The target was a nuclear transport factor 2 family protein from an Acidobacteriota bacterium, possibly a single domain of a longer chain.

Target sequence: MNEQKNTETARRAYDLFKAGDIESLMGLYTDDASWESPKTENVAHSGKRKGKQQMLEFMSLVGEHSENIHFEPRETIAQGNKVVVLGDYRWRIPATGKEYESDFVHVCTFNDDGKITSFKEYLDTAAARDAYTASAQAA

The site lay mostly on two helical stretches, Phe17 to Met26 (including a short loop) and Lys52 to Glu64, bordered by strand residues such as Asn68, Phe71 and Trp91. The binder was a nanobody, numbered here sequentially along its chain and not by an antibody scheme.

Starting nanobody: EVQLVESGGGQVETGGSLRLSCQASGSSSSGNIMAWFRQRPGKEREFVATITRKEGLTTYGSSVKGRFTISRDNAKSTVYLQMNSLKPEDTAVYYCYAFRNLRFSWGQGTQVTVSS

Predicted structure:
């Protein structure tokens, strides 16, 4: 029962993210939820964040530094209080003129109220680093 | 597509105040967040402030917290940045950003110059 509801919440989070409804998206999380992507050289939004203000900063940096070409959550696996989403995406980095694509894995952990308490992303960090690395002048 | 027009920049002495405005036009602003970034001379663009549409949730960059206030008027599709206690270090081009479709759109920027 909780696994199916948590899966529906995870799916809704992607719909809200794609629509740019970030306020509703943050409403799916607890106030002190963690949000993490692997720390990656030249990727300003990478690393760990906690709480809605830092999540909003993450969204602002993603929007400033990257443009989505596609974003496809393909498969979900739910067990206990976790939903794991497997998918792929492609991004253009305007500052470098480069693109990258990667498979991704998102691990969402839920509390008993059906709110997300943690989000952790796994991706091809070499591809991201290379796309964010300027060709003409190093940062 | 969202179009953004910044205004309110200019010259001011240290300790002074300015109010920047950003008027959004285009098809949709529902659910959007709006942000201010700035680019100081010789520096990369940096985050200044963000506000959400419905609940008005805000966050600020550490260098402006307590001095700058972001607000919005949804009826006018306008976001404001009230800048108080200005310092020479606040001299920059200020850009208004609107988040949509997993990216920000931005305007042309408005220059703020704070003299000693």
């Amino acid at each position: 029962m909780n696994e199916q509801k948590n899966t529906e919440t995870a799916r809704r989070a992607y719909d809200l993210f794609k629509a740019g409804d970030i306020e509703s998206l943050m409403g799916l999380y607890t106030d002190d939820a963690s949000w993490e992507s692997p720390k990656t050289e030249n990727v300003a939004h990478s690393g760990k964040r906690k709480g809605k203000q830092q999540m909003l900063e993450f969204m602002s940096l993603v929007g400033e530094h990257s443009e989505n070409i596609h974003f496809e959550p393909r498969e979900t696996i739910a067990q206990g209080n976790k939903v794991v989403v497997l998918g792929d995406y492609r991004w253009r980095i305007p500052a470098t003129g480069k693109e990258y694509e990667s498979d991704f894995v998102h691990v969402c952990t839920f509390n008993d109220d059906g709110k997300i308490t943690s989000f952790k992303e796994y991706l091809d960090t070499a591809a991201a680093r290379d796309a964010y690395t300027a060709s003409a002048q190093a940062a | 597509e969202v179009q953004l027009v910044e205004s309110g920049g200019g010259q001011v002495e240290t300790g002074g105040s300015l109010r920047l405005s950003c008027q959004a036009s285009g098809s949709s602003s529902s659910g959007n967040i709006m942000a201010w970034f700035r680019q100081r001379p010789g520096k990369e663009r940096e985050f200044v402030a963000t506000i959400t549409r419905k609940e008005g949730l805000t966050t600020y960059g550490s260098s402006v917290k307590g001095r700058f206030t972001i607000s919005r008027d949804n009826a006018k599709s306008t976001v404001y940045l009230q800048m108080n206690s200005l310092k020479p270090e606040d001299t920059a081009v200020y850009y208004c950003y609107a988040f949509r479709n997993l990216r920000f759109s931005w305007g042309q920027g408005t220059q703020v110059t704070v003299s000693s």

All structures and binding outcomes here came from computational prediction, not measurement. Each step changed the working design, meaning the best design up to that point. The starting nanobody had no reliably modelled pose on the target.

When introduced together, tyrosine in place of Asn32 and asparagine in place of Ile33 in CDR1, with arginine in place of Lys54 in CDR2, impaired predicted binding. Neither design settled into a dependable pose, so no contacts could explain the difference. The start remained the working design.

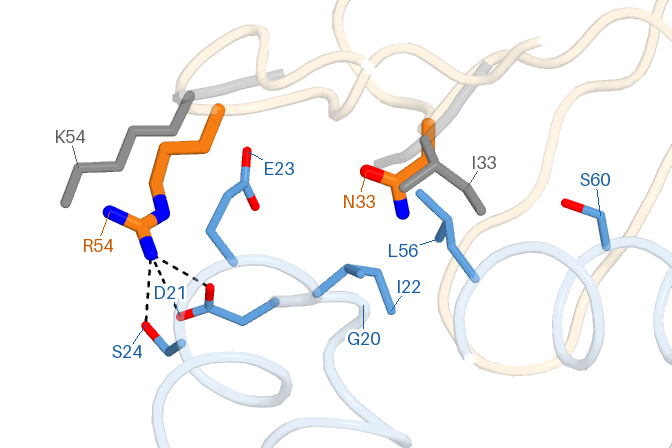
The swaps at binder positions 33 and 54 near target Gly20 to Ser24, with old side chains gray, new ones orange and target residues blue. In every panel, a dashed line is a polar contact in that particular model; the text counts only contacts that most of the models share.

With arginine in place of Lys54, and leucine in place of Asn101 and methionine in place of Leu102 in CDR3, the binder plausibly bound better, according to the prediction. A defined pose emerged. Arg54 formed a salt bridge with target Asp21, hydrogen-bonded to Ser24, and met Glu23 through both packing and a backbone hydrogen bond. Leu101 lay against target Phe17, Lys18, Asn68 and Trp91, and Met102 against Asn68. A cation by acidic residues and a nonpolar side chain by aromatic rings made chemical sense, though no swap could be credited alone. All three were kept.

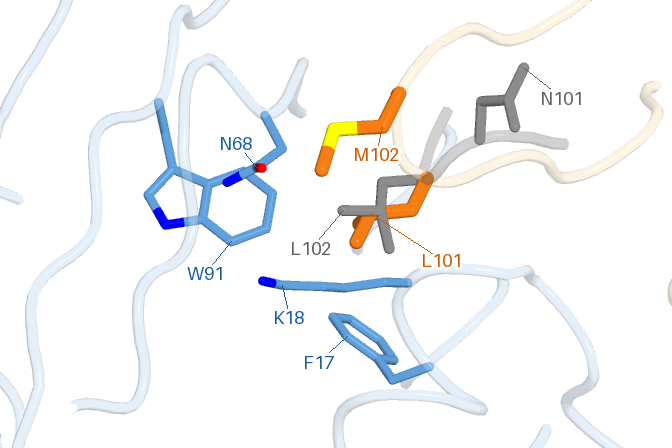
Leu101 and Met102 near target Phe17, Lys18, Asn68 and Trp91, with the old binder laid onto the new pose.

The next change was asparagine in place of Ile33, and the predicted hold on the target became far looser. Ile33 had rested on target Ile22 and Leu56, and with asparagine the pose was no longer dependable. This design probably relied on that nonpolar contact, and isoleucine stayed.

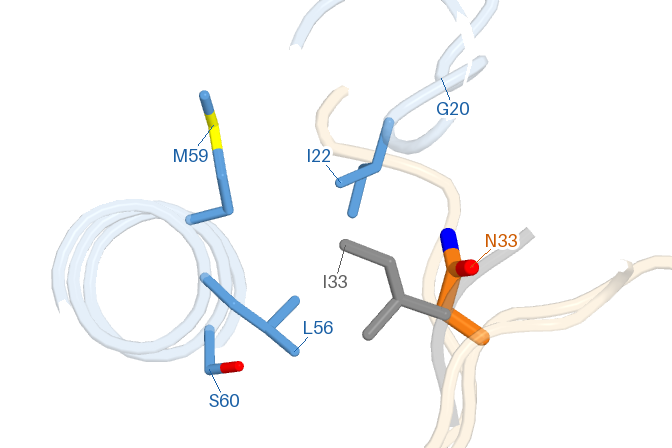
Asparagine in place of Ile33, near target Ile22, Leu56 and Met59.

Tighter binding was computed for asparagine in place of Ile33 combined with serine in place of Arg53 and histidine in place of Phe104. Asn33 only grazed target Gly20 and Ile22. Ser53 hydrogen-bonded to target Glu23, which Arg53 had bonded through its backbone. Phe104 had leaned on target Glu67, whereas His104 bonded to the backbone of Gly63. Binder Asn32 lost its contacts, but Phe99 gained target Ser60 and Leu101 gained Gly20 and Ile22, perhaps making up for the missing isoleucine. The trio was carried forward, showing that a swap harmful alone could belong to a favorable combination.

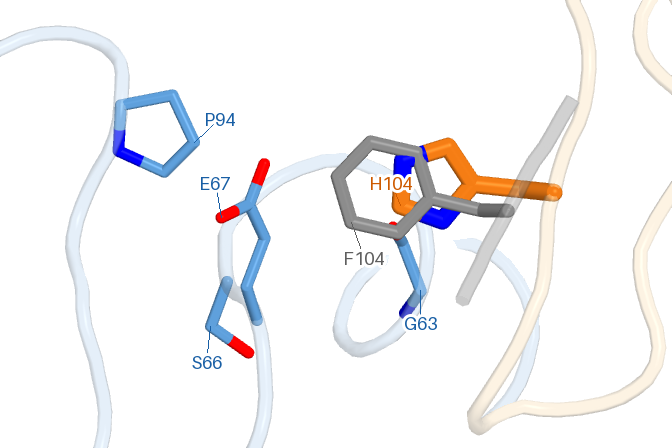
Histidine in place of Phe104, near target Gly63, Ser66 and Glu67.

With lysine in place of Arg54 and methionine in place of Phe99, the modelled binder fell far short of the working design. Arg54 had been bridging to both Asp21 and Glu23 of the target, and Phe99 had covered Ile22 and Ser60. No trustworthy pose remained, so the cost could not be divided between the swaps. Both were dropped.

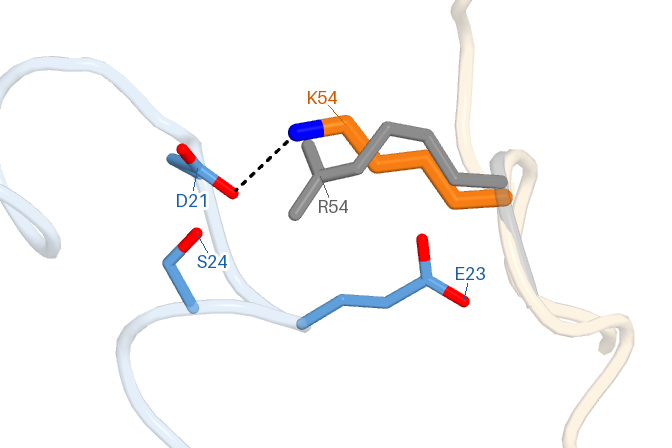
Lysine in place of Arg54, beside target Asp21, Glu23 and Ser24.

Introduced alone, lysine in place of Arg54 impaired predicted binding. Lysine kept the salt bridge to target Asp21 but lost the one to Glu23 and the hydrogen bond to Ser24. Binder Ser53 also released Glu23, although Asn33 and Gly56 gained hydrogen bonds to the target. Arginine's broad guanidinium group can engage several partners at once, which may have mattered in this version of the binder, and it was retained. The milder loss suggested that the Phe99 swap had contributed to the previous result.

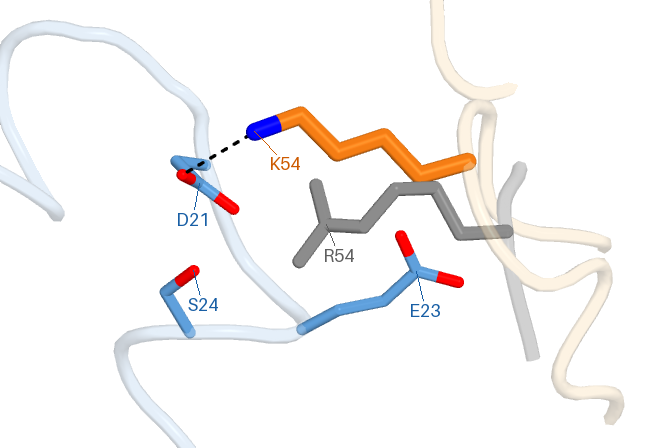
The single swap of lysine for Arg54, with target Asp21, Glu23 and Ser24.

Given isoleucine in place of Asn33 and aspartate in place of Arg54, the binder was expected to bind far worse. The light touch of Asn33 and the whole Arg54 network gave way to an uncertain pose. Repulsion between aspartate and target Asp21 and Glu23 was a likely cause, though it was not tested separately. Neither swap was kept.

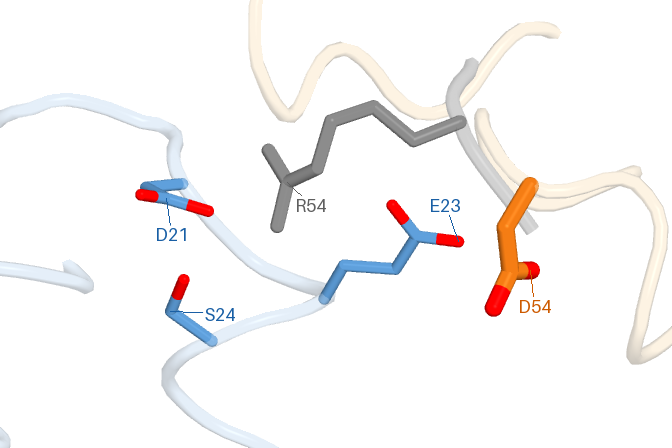
Aspartate in place of Arg54, near target Asp21, Glu23 and Ser24.

Three CDR2 swaps came next: asparagine in place of Thr50, glutamine in place of Arg54 and serine in place of Thr59. The predicted hold was far looser. Thr50 had touched target Leu56 and hydrogen-bonded to Ser60, while Thr59 had bonded to the backbone of Gln53 and lain against Gln53, Leu56 and Glu57. Threonine offers a hydroxyl and a methyl together, and both replacements gave up the methyl just as position 54 lost its charge. The pose became unreliable, and the set was discarded.

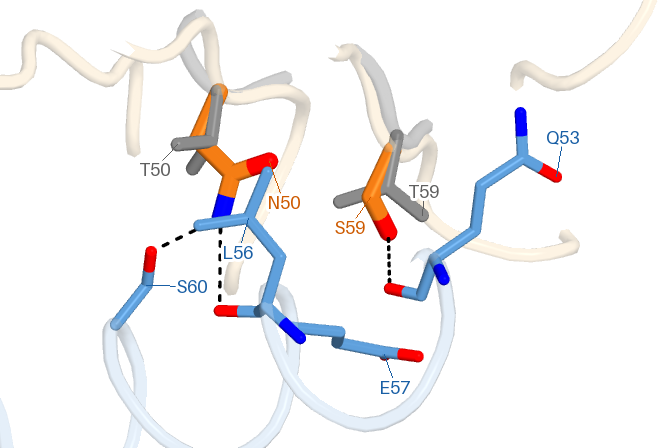
Asparagine in place of Thr50 and serine in place of Thr59, near target Gln53, Leu56, Glu57 and Ser60.

Much weaker binding was computed for tyrosine in place of Asn33, serine in place of Thr52 and tyrosine in place of Arg100. Thr52 had hydrogen-bonded to target Glu23 and nestled against Glu23 and Leu56, while Asn33 and Arg100 had only brushed the region around Gly20. The two rings may have crowded that loop, or the threonine methyl may have been missed, but no dependable pose survived to tell. The working design stood.

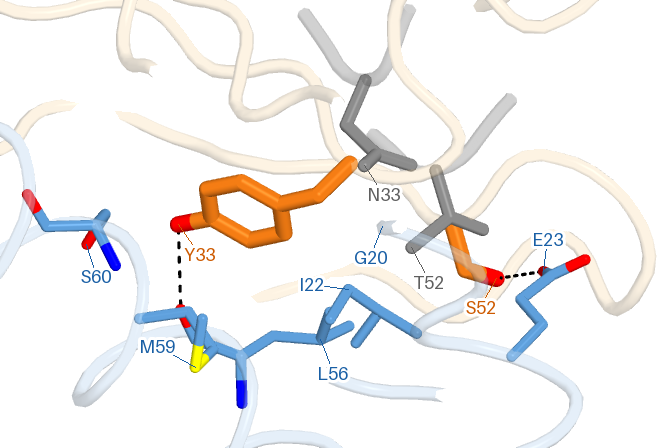
Tyrosine in place of Asn33 and serine in place of Thr52, near target Gly20, Ile22, Glu23 and Leu56.

With methionine in place of Tyr97 in CDR3, the binder appeared in the model to outbind the working design. Tyrosine had hydrogen-bonded to the backbone of target Gly63 and Glu64 and pressed on Glu64, whereas methionine simply packed against both. Binder His104 gained packing on Gly63 and Asn33 on Ile22, while Ser53 lost its bond to Glu23. A flexible side chain perhaps let the surfaces fit more closely, outweighing the lost hydrogen bonds. Met97 was adopted.

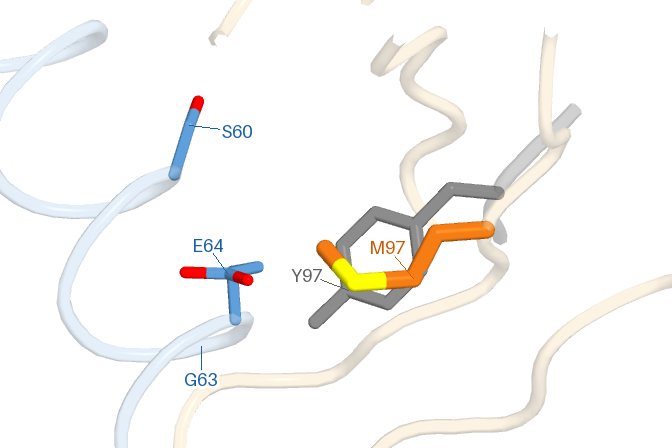
Methionine in place of Tyr97, near target Ser60, Gly63 and Glu64.

When introduced into CDR2, leucine in place of Gly56 improved predicted binding. The backbone hydrogen bond to target Glu23 persisted, and the new side chain added packing on that residue. Even a glutamate has a nonpolar stem, and covering it probably supplied the gain. The leucine joined the working design.

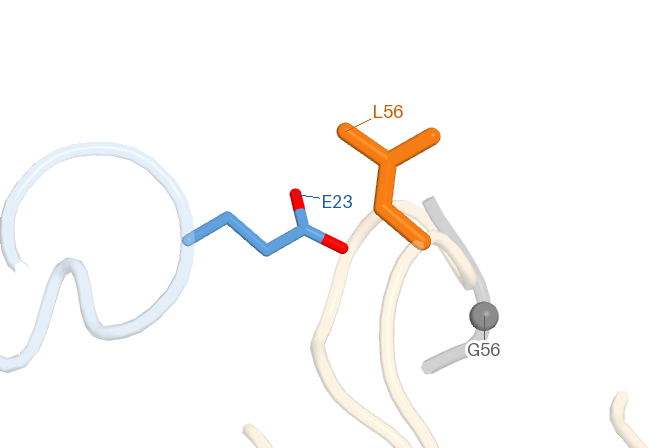
Leucine in place of binder Gly56, beside target Glu23.

With threonine in place of Asn33, the binder was predicted to bind far worse. Asn33 by now hydrogen-bonded to the backbone of target Gly20 and packed on Ile22, and threonine kept only the packing. Binder Arg54 also lost its salt bridge to Glu23, and Thr59 lost its bond to Gln53 and its contact with Glu57. Asparagine's reach may have helped seat this version of the interface, although an earlier one had preferred isoleucine. Asn33 stayed.

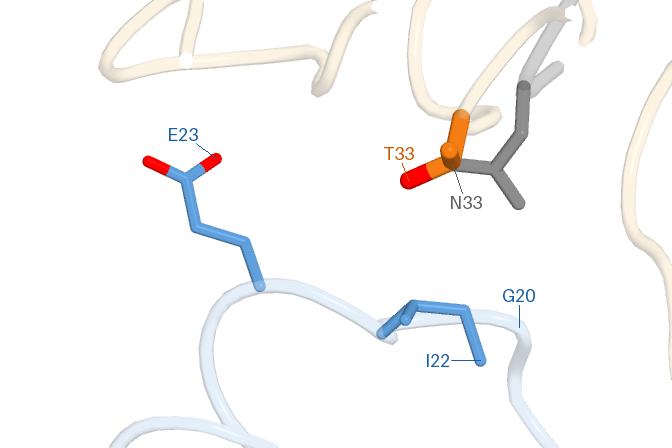
Threonine in place of Asn33, near target Gly20, Ile22 and Glu23.

The change to alanine in place of Phe99 and phenylalanine in place of Arg100 left the computed hold far looser. Phe99 had spanned target Ile22 and Ser60, while Arg100 had only skimmed Phe17 to Gly20. The pose was lost, as it had been when Phe99 was replaced before. That hinted at a need for the ring, but both replacements had come with another swap. The pair was set aside.

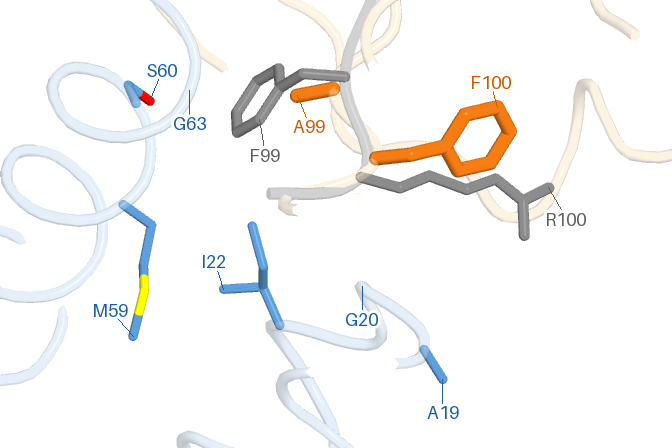
Alanine in place of Phe99 and phenylalanine in place of Arg100, near target Ala19, Gly20, Ile22 and Ser60.

Weaker binding was computed for proline in place of Thr52, glycine in place of Arg54 and isoleucine in place of the binder's Leu56. Pro52 still touched the target's Leu56 but gave up Ile22 and Glu23, including the hydrogen bond. Gly54 retained only the backbone bond to Glu23, and Ile56 behaved much as leucine had. Binder Leu57 gained target Lys52. The pose survived, but the thinner contact around Glu23 probably cost binding, and none of the swaps was kept.

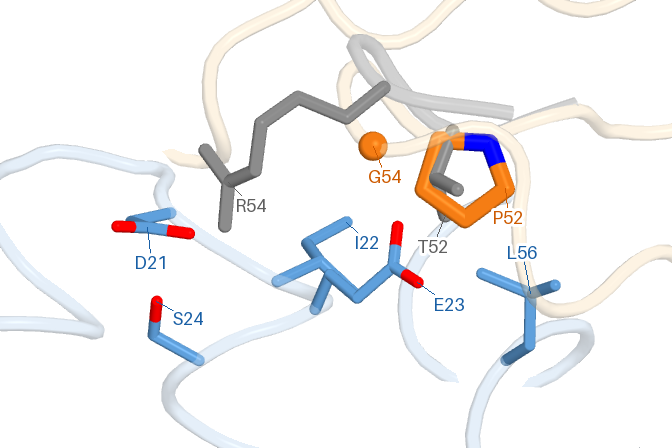
Proline in place of Thr52 and glycine in place of Arg54, near target Asp21 to Ser24 and Leu56.

With arginine in place of Leu101, the modelled binder greatly underperformed the working design. Leucine had sat among target Phe17, Gly20, Ile22 and Met59, whereas arginine touched only Ala19. This largely hydrophobic patch presumably could not accommodate a charged group, so Leu101 remained.

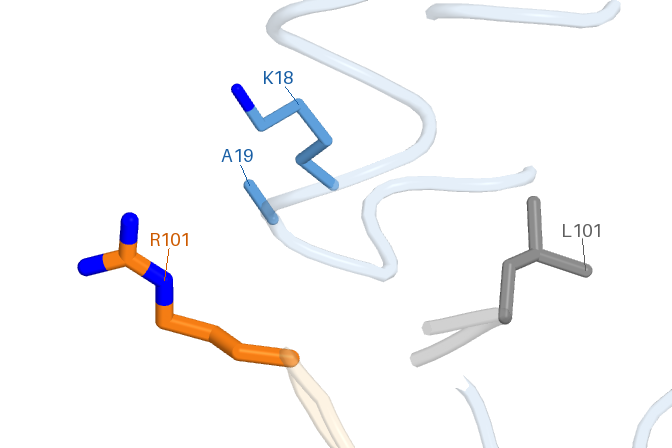
Arginine in place of Leu101 near target Lys18 and Ala19, with the old binder laid onto the new pose.

Introduced into the current working design, lysine in place of Arg54 had essentially no effect on predicted binding. Lysine kept the backbone bond and packing at target Glu23 but lost both salt bridges and the bond to Ser24, so the contacts did not explain the tie. Perhaps Met97 and Leu56, acquired since the earlier test, had made the binder less dependent on those interactions. Arg54 stayed.

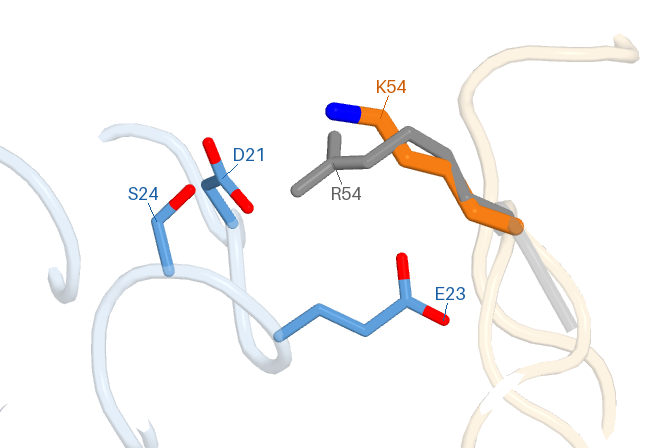
Position 54 as arginine and as lysine, beside target Asp21, Glu23 and Ser24.

With arginine in place of Thr59, the binder was expected to bind far worse. Arginine still touched target Gln53 and Glu57 but lost the bond to the Gln53 backbone and the contact with Leu56. Binder Phe47 and Thr50 both let go of target Ser60. The long side chain seemed to disturb a close fit against this helix, despite the nearby glutamate. Thr59 was retained.

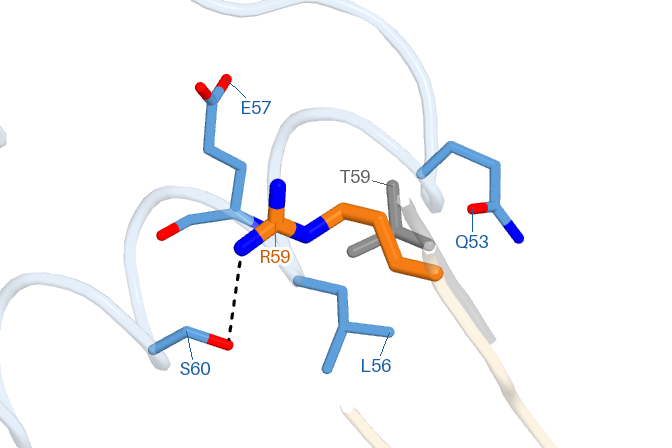
Arginine in place of Thr59, near target Gln53, Leu56, Glu57 and Ser60.

Another step put lysine in place of Gly31 in CDR1 and glycine in place of Glu55 in CDR2, and the predicted hold became tighter. Position 31 made no lasting target contact either way, and position 55 kept its backbone bond to target Glu23. Binder Leu57 gained packing on target Lys52 and Leu56. Removing a negative charge near Glu23, or letting the loop bend more freely, may have helped, but the two swaps were not separated. Both were kept.

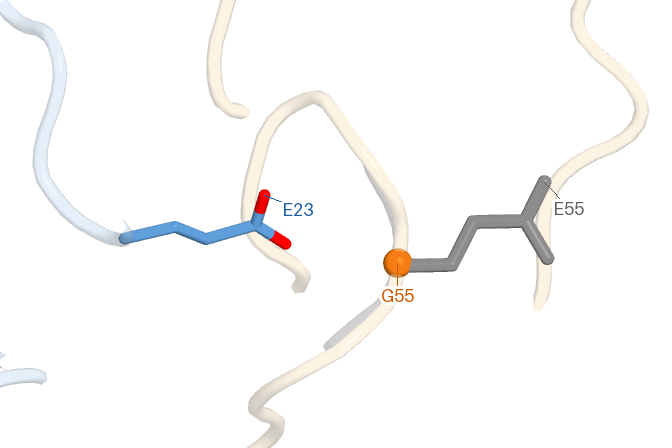
Glycine in place of Glu55, beside target Glu23.

That design was the best overall, with a confidently modelled interface and far better predicted binding than the start. It carried Lys31, Asn33, Ser53, Arg54, Gly55, Leu56, Met97, Leu101, Met102 and His104.

Final nanobody: EVQLVESGGGQVETGGSLRLSCQASGSSSSKNNMAWFRQRPGKEREFVATITSRGLLTTYGSSVKGRFTISRDNAKSTVYLQMNSLKPEDTAVYYCMAFRLMRHSWGQGTQVTVSS

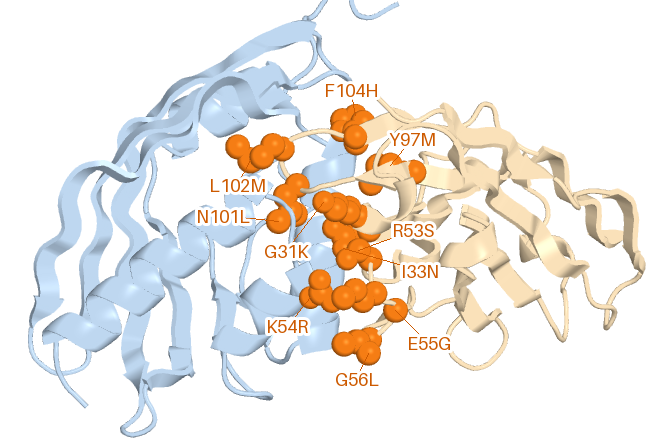
The whole final complex, with the target pale blue, the binder pale orange and side chains that differ from the start as orange spheres.

Taken together, the predictions favored nonpolar cover for the target's patch around Phe17, Ile22 and Met59. Binder Leu101 supplied it, flanked by Phe99 on Ile22 and Ser60 and by Met102 on Phe17 and Phe71. Asparagine at position 33 suited the edge of this patch by bonding to the Gly20 backbone, but only in the company of other swaps.

Around target Glu23, the predictions favored backbone hydrogen bonds from binder positions 54 to 56, with Thr52 alongside and leucine at 56. Position 54 did best with a positive side chain, arginine being the safer choice although lysine eventually matched it. Along the target helix from Lys52 to Glu64, they favored compact threonines at binder positions 50 and 59, leucine at 57 and methionine over tyrosine at 97. His104 bonded to target Gly63, and framework Phe37, Arg45 and Trp106 surrounded Glu64.

The clearest things to avoid, by these predictions, were arginine at 101 or 59 and threonine at 33. Acidic residues facing Asp21 and Glu23, and loss of the Phe99 ring, also looked unfavorable, though that evidence came only from combined swaps.